Shaping an antibody Fv against a DUF4160 domain-containing protein

This site on a DUF4160 domain-containing protein posed a mixed chemical problem. One helix carried a cluster of arginines beside a small nonpolar patch, with acidic residues near either end, while neighbouring loops offered backbone groups for hydrogen bonding. An antibody had to accommodate all of these at close range. The structures and binding outcomes described here were computed, and none was measured.

Target sequence: MPTVFRADGFRFFFYSNEGDPREPVHIHVMKGDGEAKFWLHPVSVARSSGFDARTQRRLAVLVAENASVIEKAWHDHFRD

Starting Fv: VH: QVQLQQSGPRLVRPSQTLSLTCAISGDSVTGTGLTWNWIRQSPSRGLEWLGYTFYISNWLNDYAVSVKSRITVNPDTSRNQFTLQLNSVTPEDTALYYCARETDDGGFDYWGQGTLVTVSS VL: QSALTQPASVSGSPGQSITISCTGTSSDFGYYDSFSWYQQHPDKAPKVLLYYVDKRPSGVSSRFSGSKSGNTASLTISGLQAEDQADYHCSSDTENEPFVFGGGTKLTVL

In silico complex, binder last:
């Protein structure tokens, strides 16, 4: 579960063994009991638990702002 | 200064589509950290949030559960405006409709003037 | 009815302090500091008074203050004035809906 980056107390990361077949580029985020999954193409909420709607919008902004970092880390991790 | 100017019909027949437009001046519909919202008000139900459109690198939308199957909120960047479409209206959709901007750090800080829409035969 | 409960009406005299409550029907409302308050005079659009429980926008009098305890937010109006006679609405987020409004409270200044 490599961490890609942290922001505002949130941890943004990948699961190492997620998907057979391989899913489109996405990022997981957690803080406390909250967790969410975001697609990148386009940026959207795949699922969320423990985050209110405003927090989900803030997370979408963070994913969009860090999209190039996430995509580079994705390709490095999954050797795409 | 930011202003929201509403337009659209005031009488709509049952089963038809209600369409309203909110024109934005003094700001951009693609502004960072902003949601562009439709809210309605009736004596029996009070204020009721309906939905928004929200720009990041792409558009995101969210809608109230009660209308989710019938509603669309669409941005129009070329005209700097956004619209409400509410399909299959009934008399229960009779209300005063507002558009409103919401910010990360301020709630609904700018509102349109309101449009009273009556749904009847 | 709304998932946020407000008293239907409250009253006070000029110079007094009054408090309007807003209670969520589940503990979700207490988990996030997402409560906001709006003032609405007759035939006018609502105007934001407070957001994030107690944050006051520029131009809003310091007579308006907010607090939260559990899933109940409170708006306090000190030094009550005739022009404070209006409807007051609370709102908050949930996981499933970004904005839920209370039923509103009519404040009468006697």
């Amino acid at each position: 579960m490599p961490t890609v980056f942290r922001a505002d107390g949130f941890r943004f990361f990948f699961y190492s063994n997620e998907g057979d077949p391989r899913e489109p580029v996405h990022i997981h985020v957690m803080k406390g009991d909250g967790e969410a999954k975001f697609w990148l193409h386009p940026v959207s909420v795949a699922r969320s638990s423990g985050f209110d709607a405003r927090t989900q919008r803030r997370l979408a902004v963070l994913v969009a702002e860090n999209a190039s970092v996430i995509e580079k880390a994705w390709h490095d991790h999954f050797r795409d | 200064q930011v202003q929201l100017q509403q337009s659209g019909p005031r009488l709509v027949r049952p089963s038809q589509t209600l369409s309203l437009t909110c024109a934005i001046s003094g700001d951009s519909v693609t502004g960072t950290g902003l949601t562009w919202n439709w809210i309605r008000q009736s004596p029996s139900r009070g204020l009721e949030w309906l939905g928004y459109t929200f720009y990041i690198s792409n558009w995101l939308n969210d809608y109230a559960v009660s209308v989710k199957s019938r509603i669309t909120v669409n941005p129009d960047t070329s005209r700097n405006q956004f619209t409400l479409q509410l399909n299959s209206v009934t008399p229960e959709d009779t209300a005063l409709y507002y558009c409103a901007r919401e910010t990360d750090d301020g709630g609904f800080d700018y509102w349109g003037q309101g449009t009273l829409v009556t749904v009847s035969s | 009815q709304s998932a946020l409960t407000q008293p239907a009406s409250v009253s006070g005299s000029p110079g007094q302090s009054i408090t309007i409550s807003c209670t969520g029907t589940s503990s979700d409302f207490g988990y996030y500091d997402s409560f906001s308050w709006y003032q609405q005079h007759p035939d006018k659009a609502p105007k934001v008074l407070l957001y994030y429980v107690d944050k006051r926008p520029s131009g809003v009098s310091s007579r308006f203050s907010g607090s939260k305890s559990g899933n109940t937010a409170s708006l306090t109006i000190s030094g009550l004035q005739a022009e404070d006679q209006a409807d007051y609405h609370c709102s908050s987020d949930t996981e499933n809906e970004p904005f839920v409004f209370g039923g509103g409270t009519k404040l009468t200044v006697l």

HC and LC mark the antibody's heavy and light chains, each numbered sequentially. At the start, HC E102 formed salt bridges with target R54 and R57, while HC T35, Y52 and F54 gathered around target R57. HC I56 covered the nonpolar patch, and LC CDR3 met the beginning of the helix. Each candidate was made from, and compared with, the best design so far, called the parent.

With LC E95Q, predicted affinity fell. The glutamate had hydrogen-bonded to the backbone of target G50 and, through its own backbone, to target Q56. The candidate could not be placed reliably, but since glutamine is nearly the same size, the lost charge may have mattered.

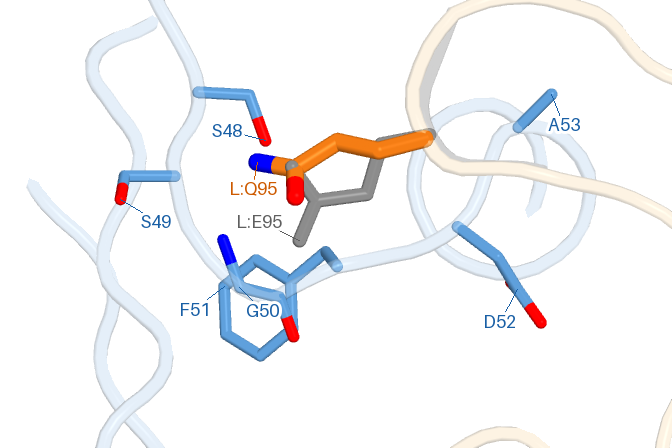
LC E95Q near target S49, G50 and F51, with the old side chain gray, the new one orange and target residues blue. These views use one predicted model apiece and draw its polar contacts as dashes; the text goes by what most predictions agree on, which may be fewer bonds.

HC N58D was computed to be unfavorable. In CDR2, the asparagine had rested against target P42 and hydrogen-bonded to the backbone of target V43. The new contacts were uncertain, though one possible cause is that aspartate cannot donate a hydrogen bond as an amide does.

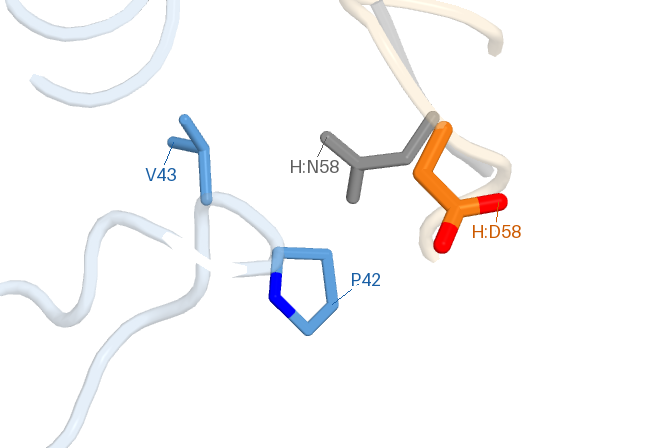
HC N58D, overlaid on the parent's pose, beside target P42 and V43.

LC T94V left predicted affinity about level, and the parent was kept. The backbone hydrogen bond to target A53 gave way to glancing contact with target D52 and A53, while LC D93 gained a salt bridge with target R57. The loss and gain may have offset each other.

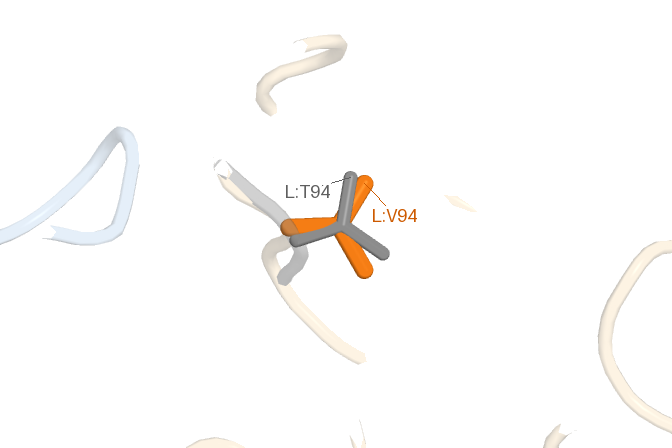
LC T94V, with no target residue near enough to be drawn.

The modelled interaction got weaker with HC N58F/HC E102Y/LC Y32D. These changes removed the amide that bonded to target V43, the charge paired with target R54 and R57, and the ring lying against target F51 and D52. No dependable pose emerged, and any of the three could have been responsible.

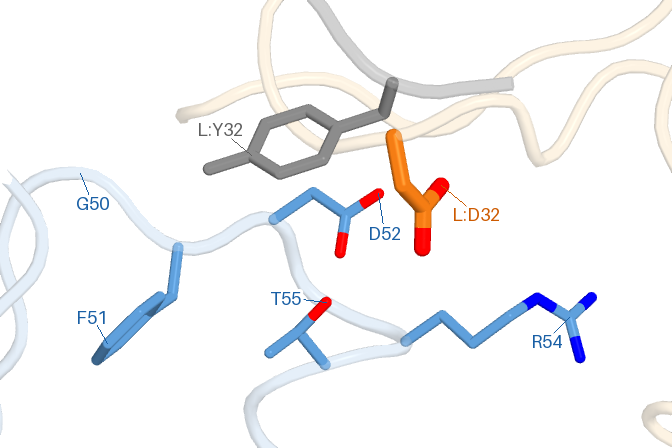
LC Y32D, overlaid on the parent's pose, near target F51, D52 and R54.

For HC F54M/LC D93Y/LC F99W, predicted affinity fell sharply. HC F54 had lain against target R57 and V61, LC D93 had bonded to the backbone of target R54, and LC F99 had grazed both arginines. Larger rings might have crowded LC CDR3, but the geometry was unresolved and no change was isolated.

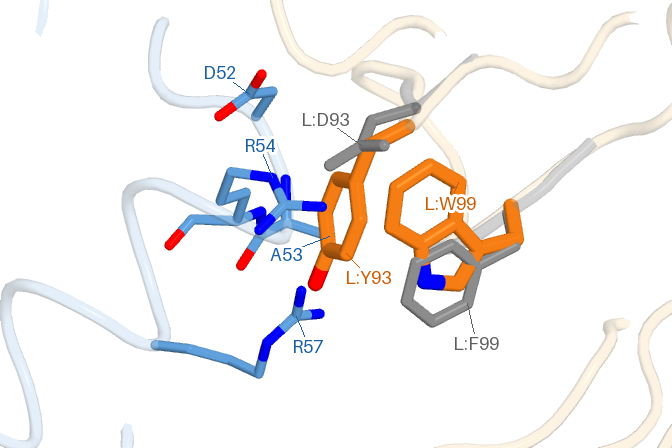
LC D93Y/LC F99W, overlaid on the parent's pose, near target D52, A53, R54 and R57.

HC N58M/HC D104E/LC P98Y was computed to be unfavorable. Besides replacing the hydrogen-bonding asparagine, it lengthened an acid that had only brushed target R54 and removed a proline seated against target A53. Proline may have helped shape that loop, although the candidate's placement was too uncertain to tell.

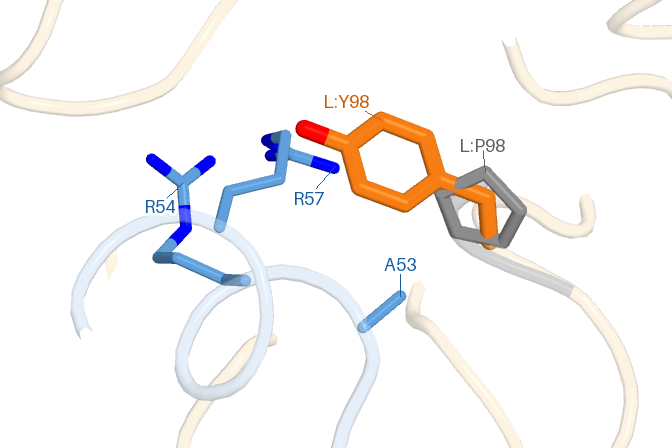
LC P98Y, overlaid on the parent's pose, near target A53, R54 and R57.

With HC G33R, predicted affinity rose, and this candidate became the parent. The CDR1 glycine had made no lasting contact, whereas the arginine lay near target R58. Like charges ordinarily repel, so the contacts did not explain the gain.

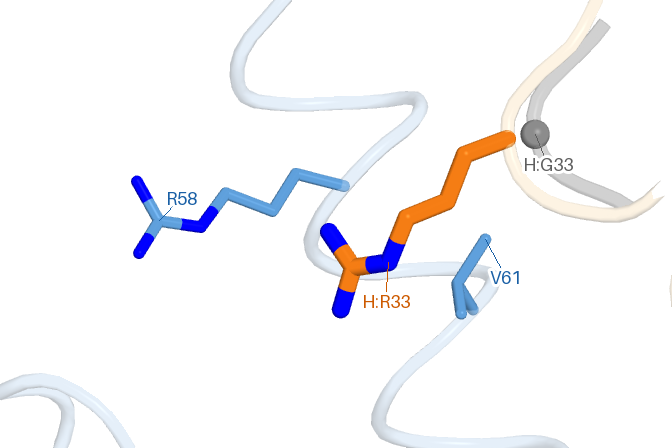
HC G33R near target R58 and V61.

HC I56M/LC E95L/LC F99W made the modelled interaction much weaker. The isoleucine had fitted against target V43, A60, V61 and A64, and LC F99 had skimmed target R57. Leucine could not reproduce the glutamate's side-chain bond to target G50, a plausible cost, but there was no trustworthy pose and the three effects could not be separated.

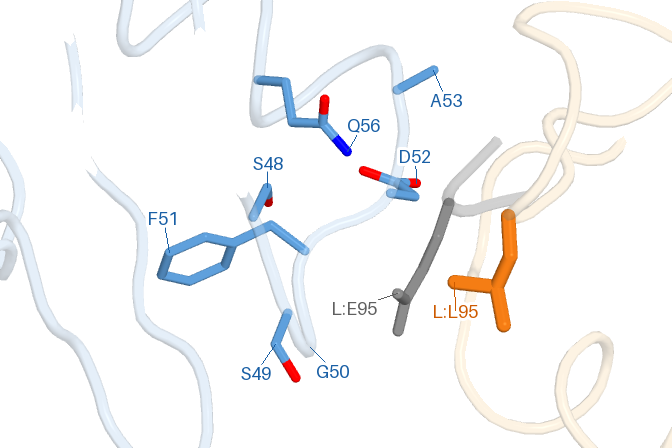
LC E95L, overlaid on the parent's pose, near target S49, G50 and Q56.

HC I56V/LC T94L/LC F99N was computed to be favorable, and all three changes were carried forward. The smaller valine still covered target V43, V61 and A64, though no longer A60. Leucine preserved the backbone bond to target A53, and asparagine lightly touched target R54 where phenylalanine had brushed R57. These modest shifts did not reveal which change helped.

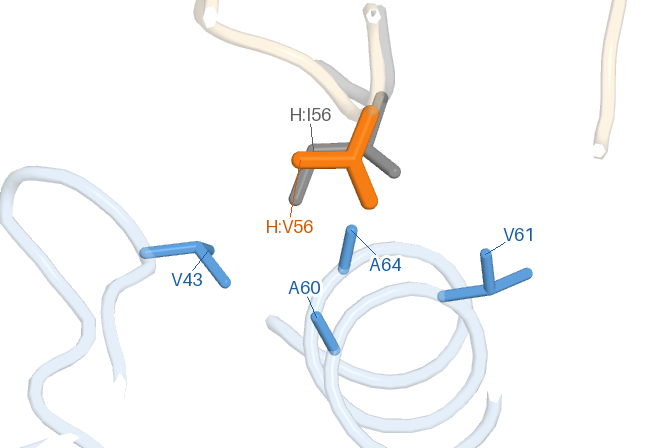
HC I56V beside target V43, A60, V61 and A64.

Predicted affinity fell with HC N58L/HC L60V/LC Y52W. The new leucine still met target P42 but lost the contact and hydrogen bond with V43, and valine no longer reached target S44. Tryptophan lay against target R54 as tyrosine had, which suggested, without proving, that the cost arose in the heavy chain.

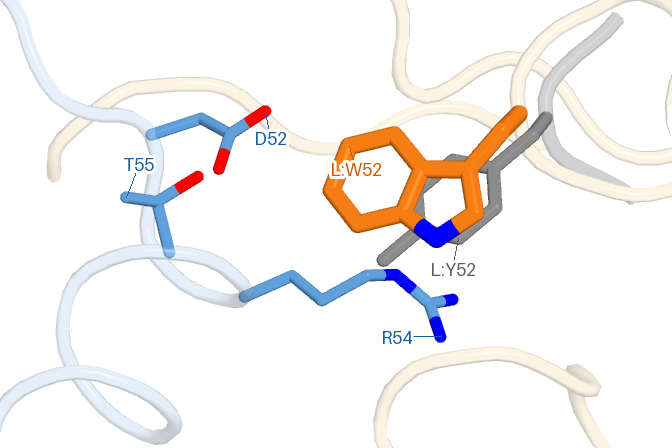
LC Y52W near target D52, R54 and T55.

The modelled interaction weakened with HC R33Y/HC E102S/LC E95H. In the current parent, HC R33 touched target V61 and formed a salt bridge with target E65; tyrosine kept only the V61 contact. Serine gave up the salt bridges to target R54 and R57, and histidine lost hold of target S49, G50 and Q56. Elsewhere, HC V56 and LC D93 also lost contacts. New ones from HC D104 and LC Y52 to target R54 apparently did not compensate.

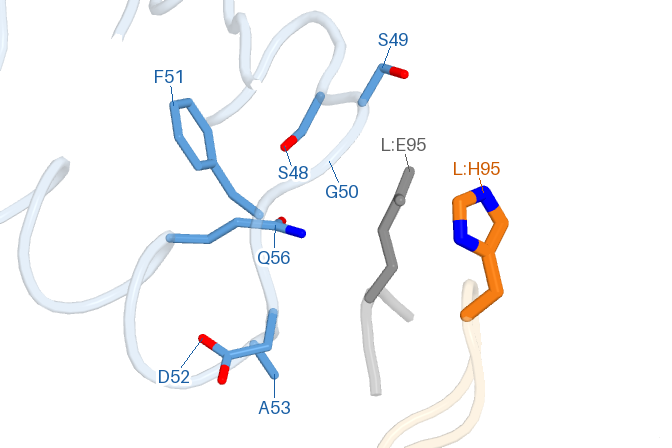
LC E95H near target S49, G50 and Q56.

HC N58T caused a large fall in predicted affinity. Threonine stayed against target P42 but neither touched nor bonded to V43, and HC L60 came away from target S44. Its shorter, branched side chain probably could not reach as the amide did, consistent with the decline in every candidate that had replaced this asparagine.

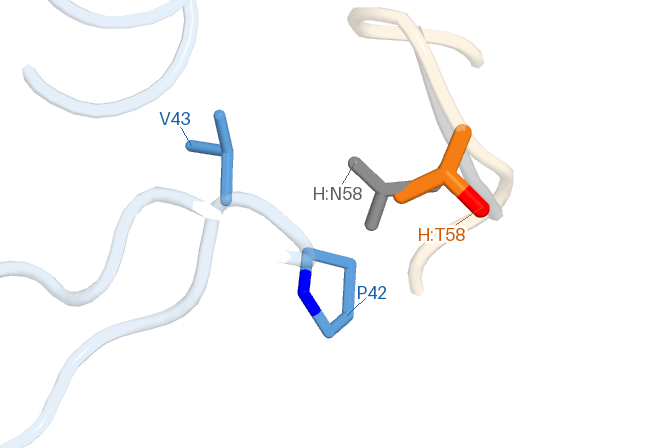
HC N58T beside target P42 and V43.

HC V56W was computed to be strongly unfavorable. Valine had nestled among target V43, V61 and A64, while the tryptophan candidate found no convincing placement. A patch that accepted isoleucine and valine probably lacked room for an indole ring.

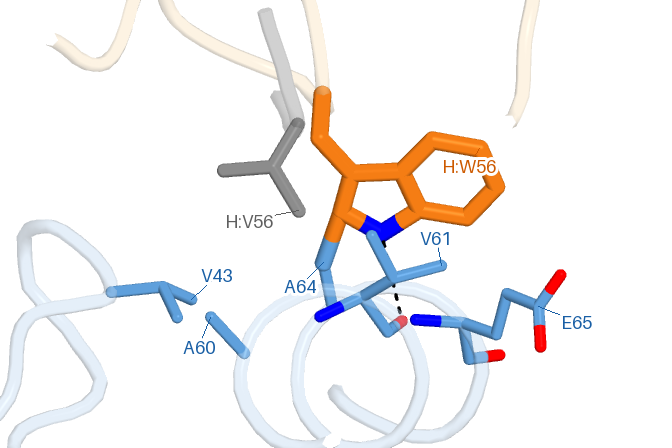
HC V56W near target V43, A60, V61 and A64.

With LC L94W, the modelled interaction got weaker. The backbone bond to target A53 dwindled to a faint touch, and LC D93 lost a salt bridge that it made with target R54 in this parent. Valine had earlier lost the same backbone bond without a net penalty, so the bulky ring's disturbance of its neighbour may have been the difference.

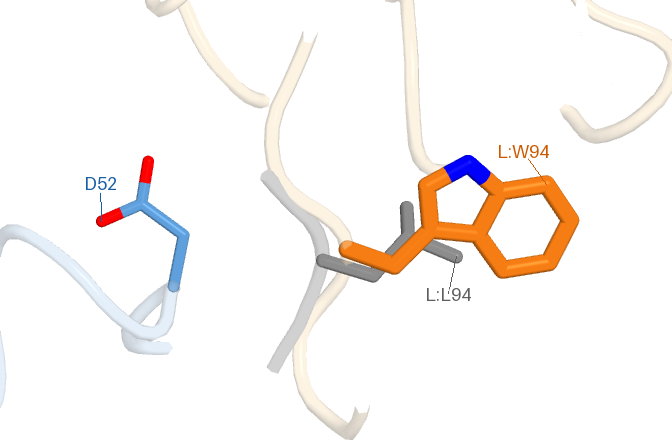
LC L94W near target D52.

Predicted affinity dropped steeply with HC R33W. The arginine had combined contact with target V61 and a salt bridge to target E65. The new arrangement was unclear, but neither tryptophan nor the earlier tyrosine could supply that charge pair, which suggested that a long, positive side chain suited this position.

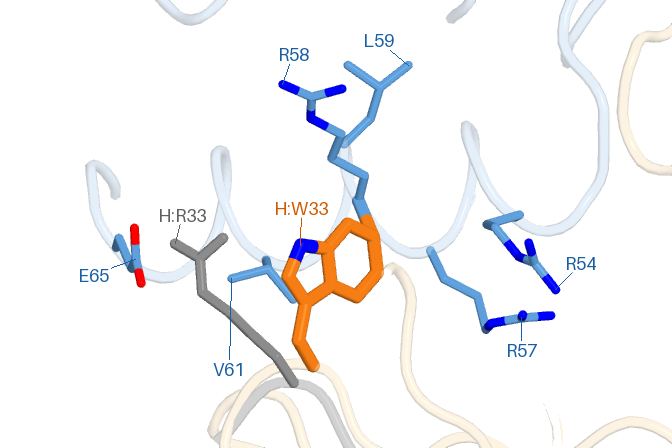
HC R33W near target R58, V61 and E65.

HC S57Y made the modelled interaction far weaker. The CDR2 serine had only grazed target V43 and A64, and the candidate yielded no reliable pose. A large ring may have crowded the nonpolar patch or distorted the loop between HC V56 and N58.

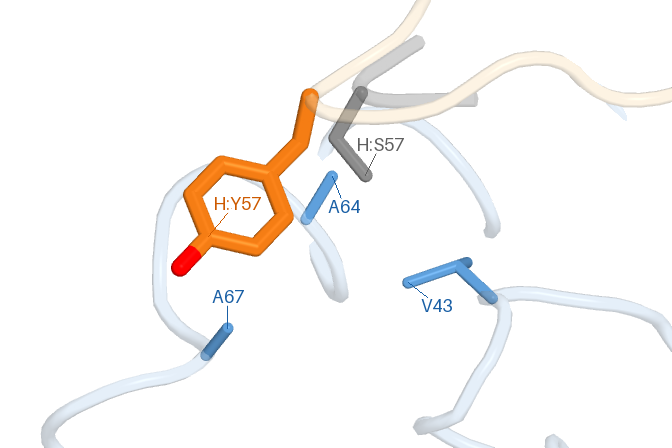
HC S57Y near target V43, A64 and A67.

LC D93S raised predicted affinity and gave the new parent. Serine gave up the salt bridge with target R54 but kept the bond to its backbone, stayed against target D52 and R54, and added a hydrogen bond to D52. LC N99 and the backbones of LC S34 and P98 gained hydrogen bonds to target R54, while LC Y52 lost contact with that arginine and LC E95 with target S49. A small neutral hydroxyl probably suited the acidic target D52 better than another carboxylate did.

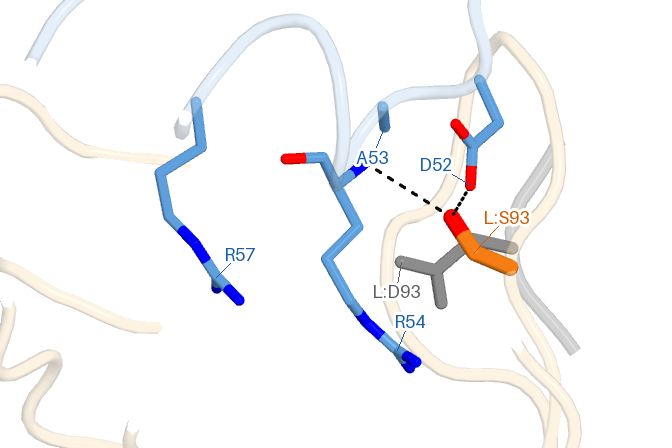
LC D93S beside target D52, A53, R54 and R57.

HC T35A was computed to be roughly neutral and was not carried forward. Alanine met target R57 as threonine had, and HC E102 gained close contact with the same arginine. The threonine hydroxyl therefore seemed dispensable.

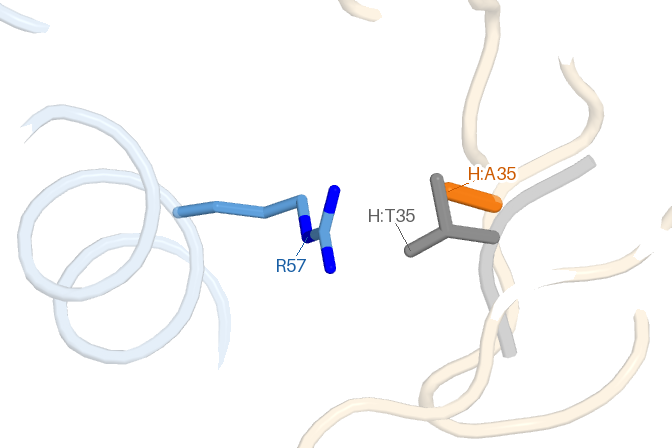
HC T35A beside target R57.

The best design overall carried HC G33R/I56V and LC D93S/T94L/F99N. Its predicted affinity was far above that of the starting Fv, and its interface was modelled with moderate confidence.

Final Fv: VH: QVQLQQSGPRLVRPSQTLSLTCAISGDSVTGTRLTWNWIRQSPSRGLEWLGYTFYVSNWLNDYAVSVKSRITVNPDTSRNQFTLQLNSVTPEDTALYYCARETDDGGFDYWGQGTLVTVSS VL: QSALTQPASVSGSPGQSITISCTGTSSDFGYYDSFSWYQQHPDKAPKVLLYYVDKRPSGVSSRFSGSKSGNTASLTISGLQAEDQADYHCSSSLENEPNVFGGGTKLTVL

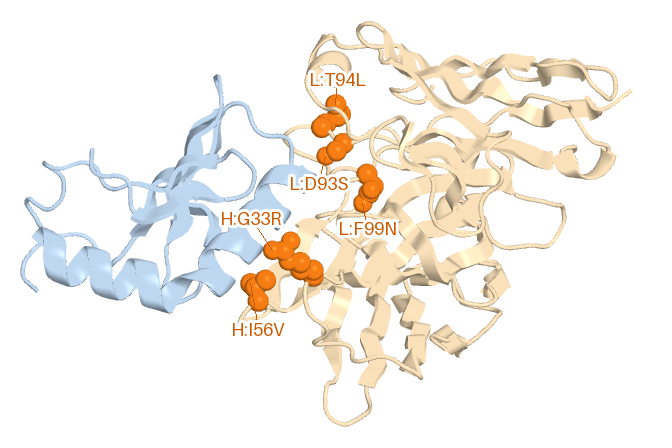
The whole final complex, with the target pale blue, the Fv pale orange and side chains that differ from the start as orange spheres.

Taken together, the predictions favored a binder that matched each part of the helix separately. Target R54 and R57 were paired with an acid at HC 102, and target R57 also lay against aromatic rings at HC 52 and 54, although none of these positions was changed alone. Near target D52, the predictions preferred a small neutral hydrogen-bonding residue at LC 93. At the other end they preferred arginine at HC 33, within reach of target V61 and E65. The nonpolar patch suited a compact branched side chain at HC 56, and the target's loop backbones were best served by asparagine at HC 58 and glutamate at LC 95.

HC 35 tolerated alanine, LC 94 tolerated valine or leucine, and asparagine at LC 99 joined the hydrogen bonds around target R54. The predictions argued against large aromatic side chains at HC 33, 56 and 57 or LC 94, and against even conservative-looking replacements of HC N58 or LC E95.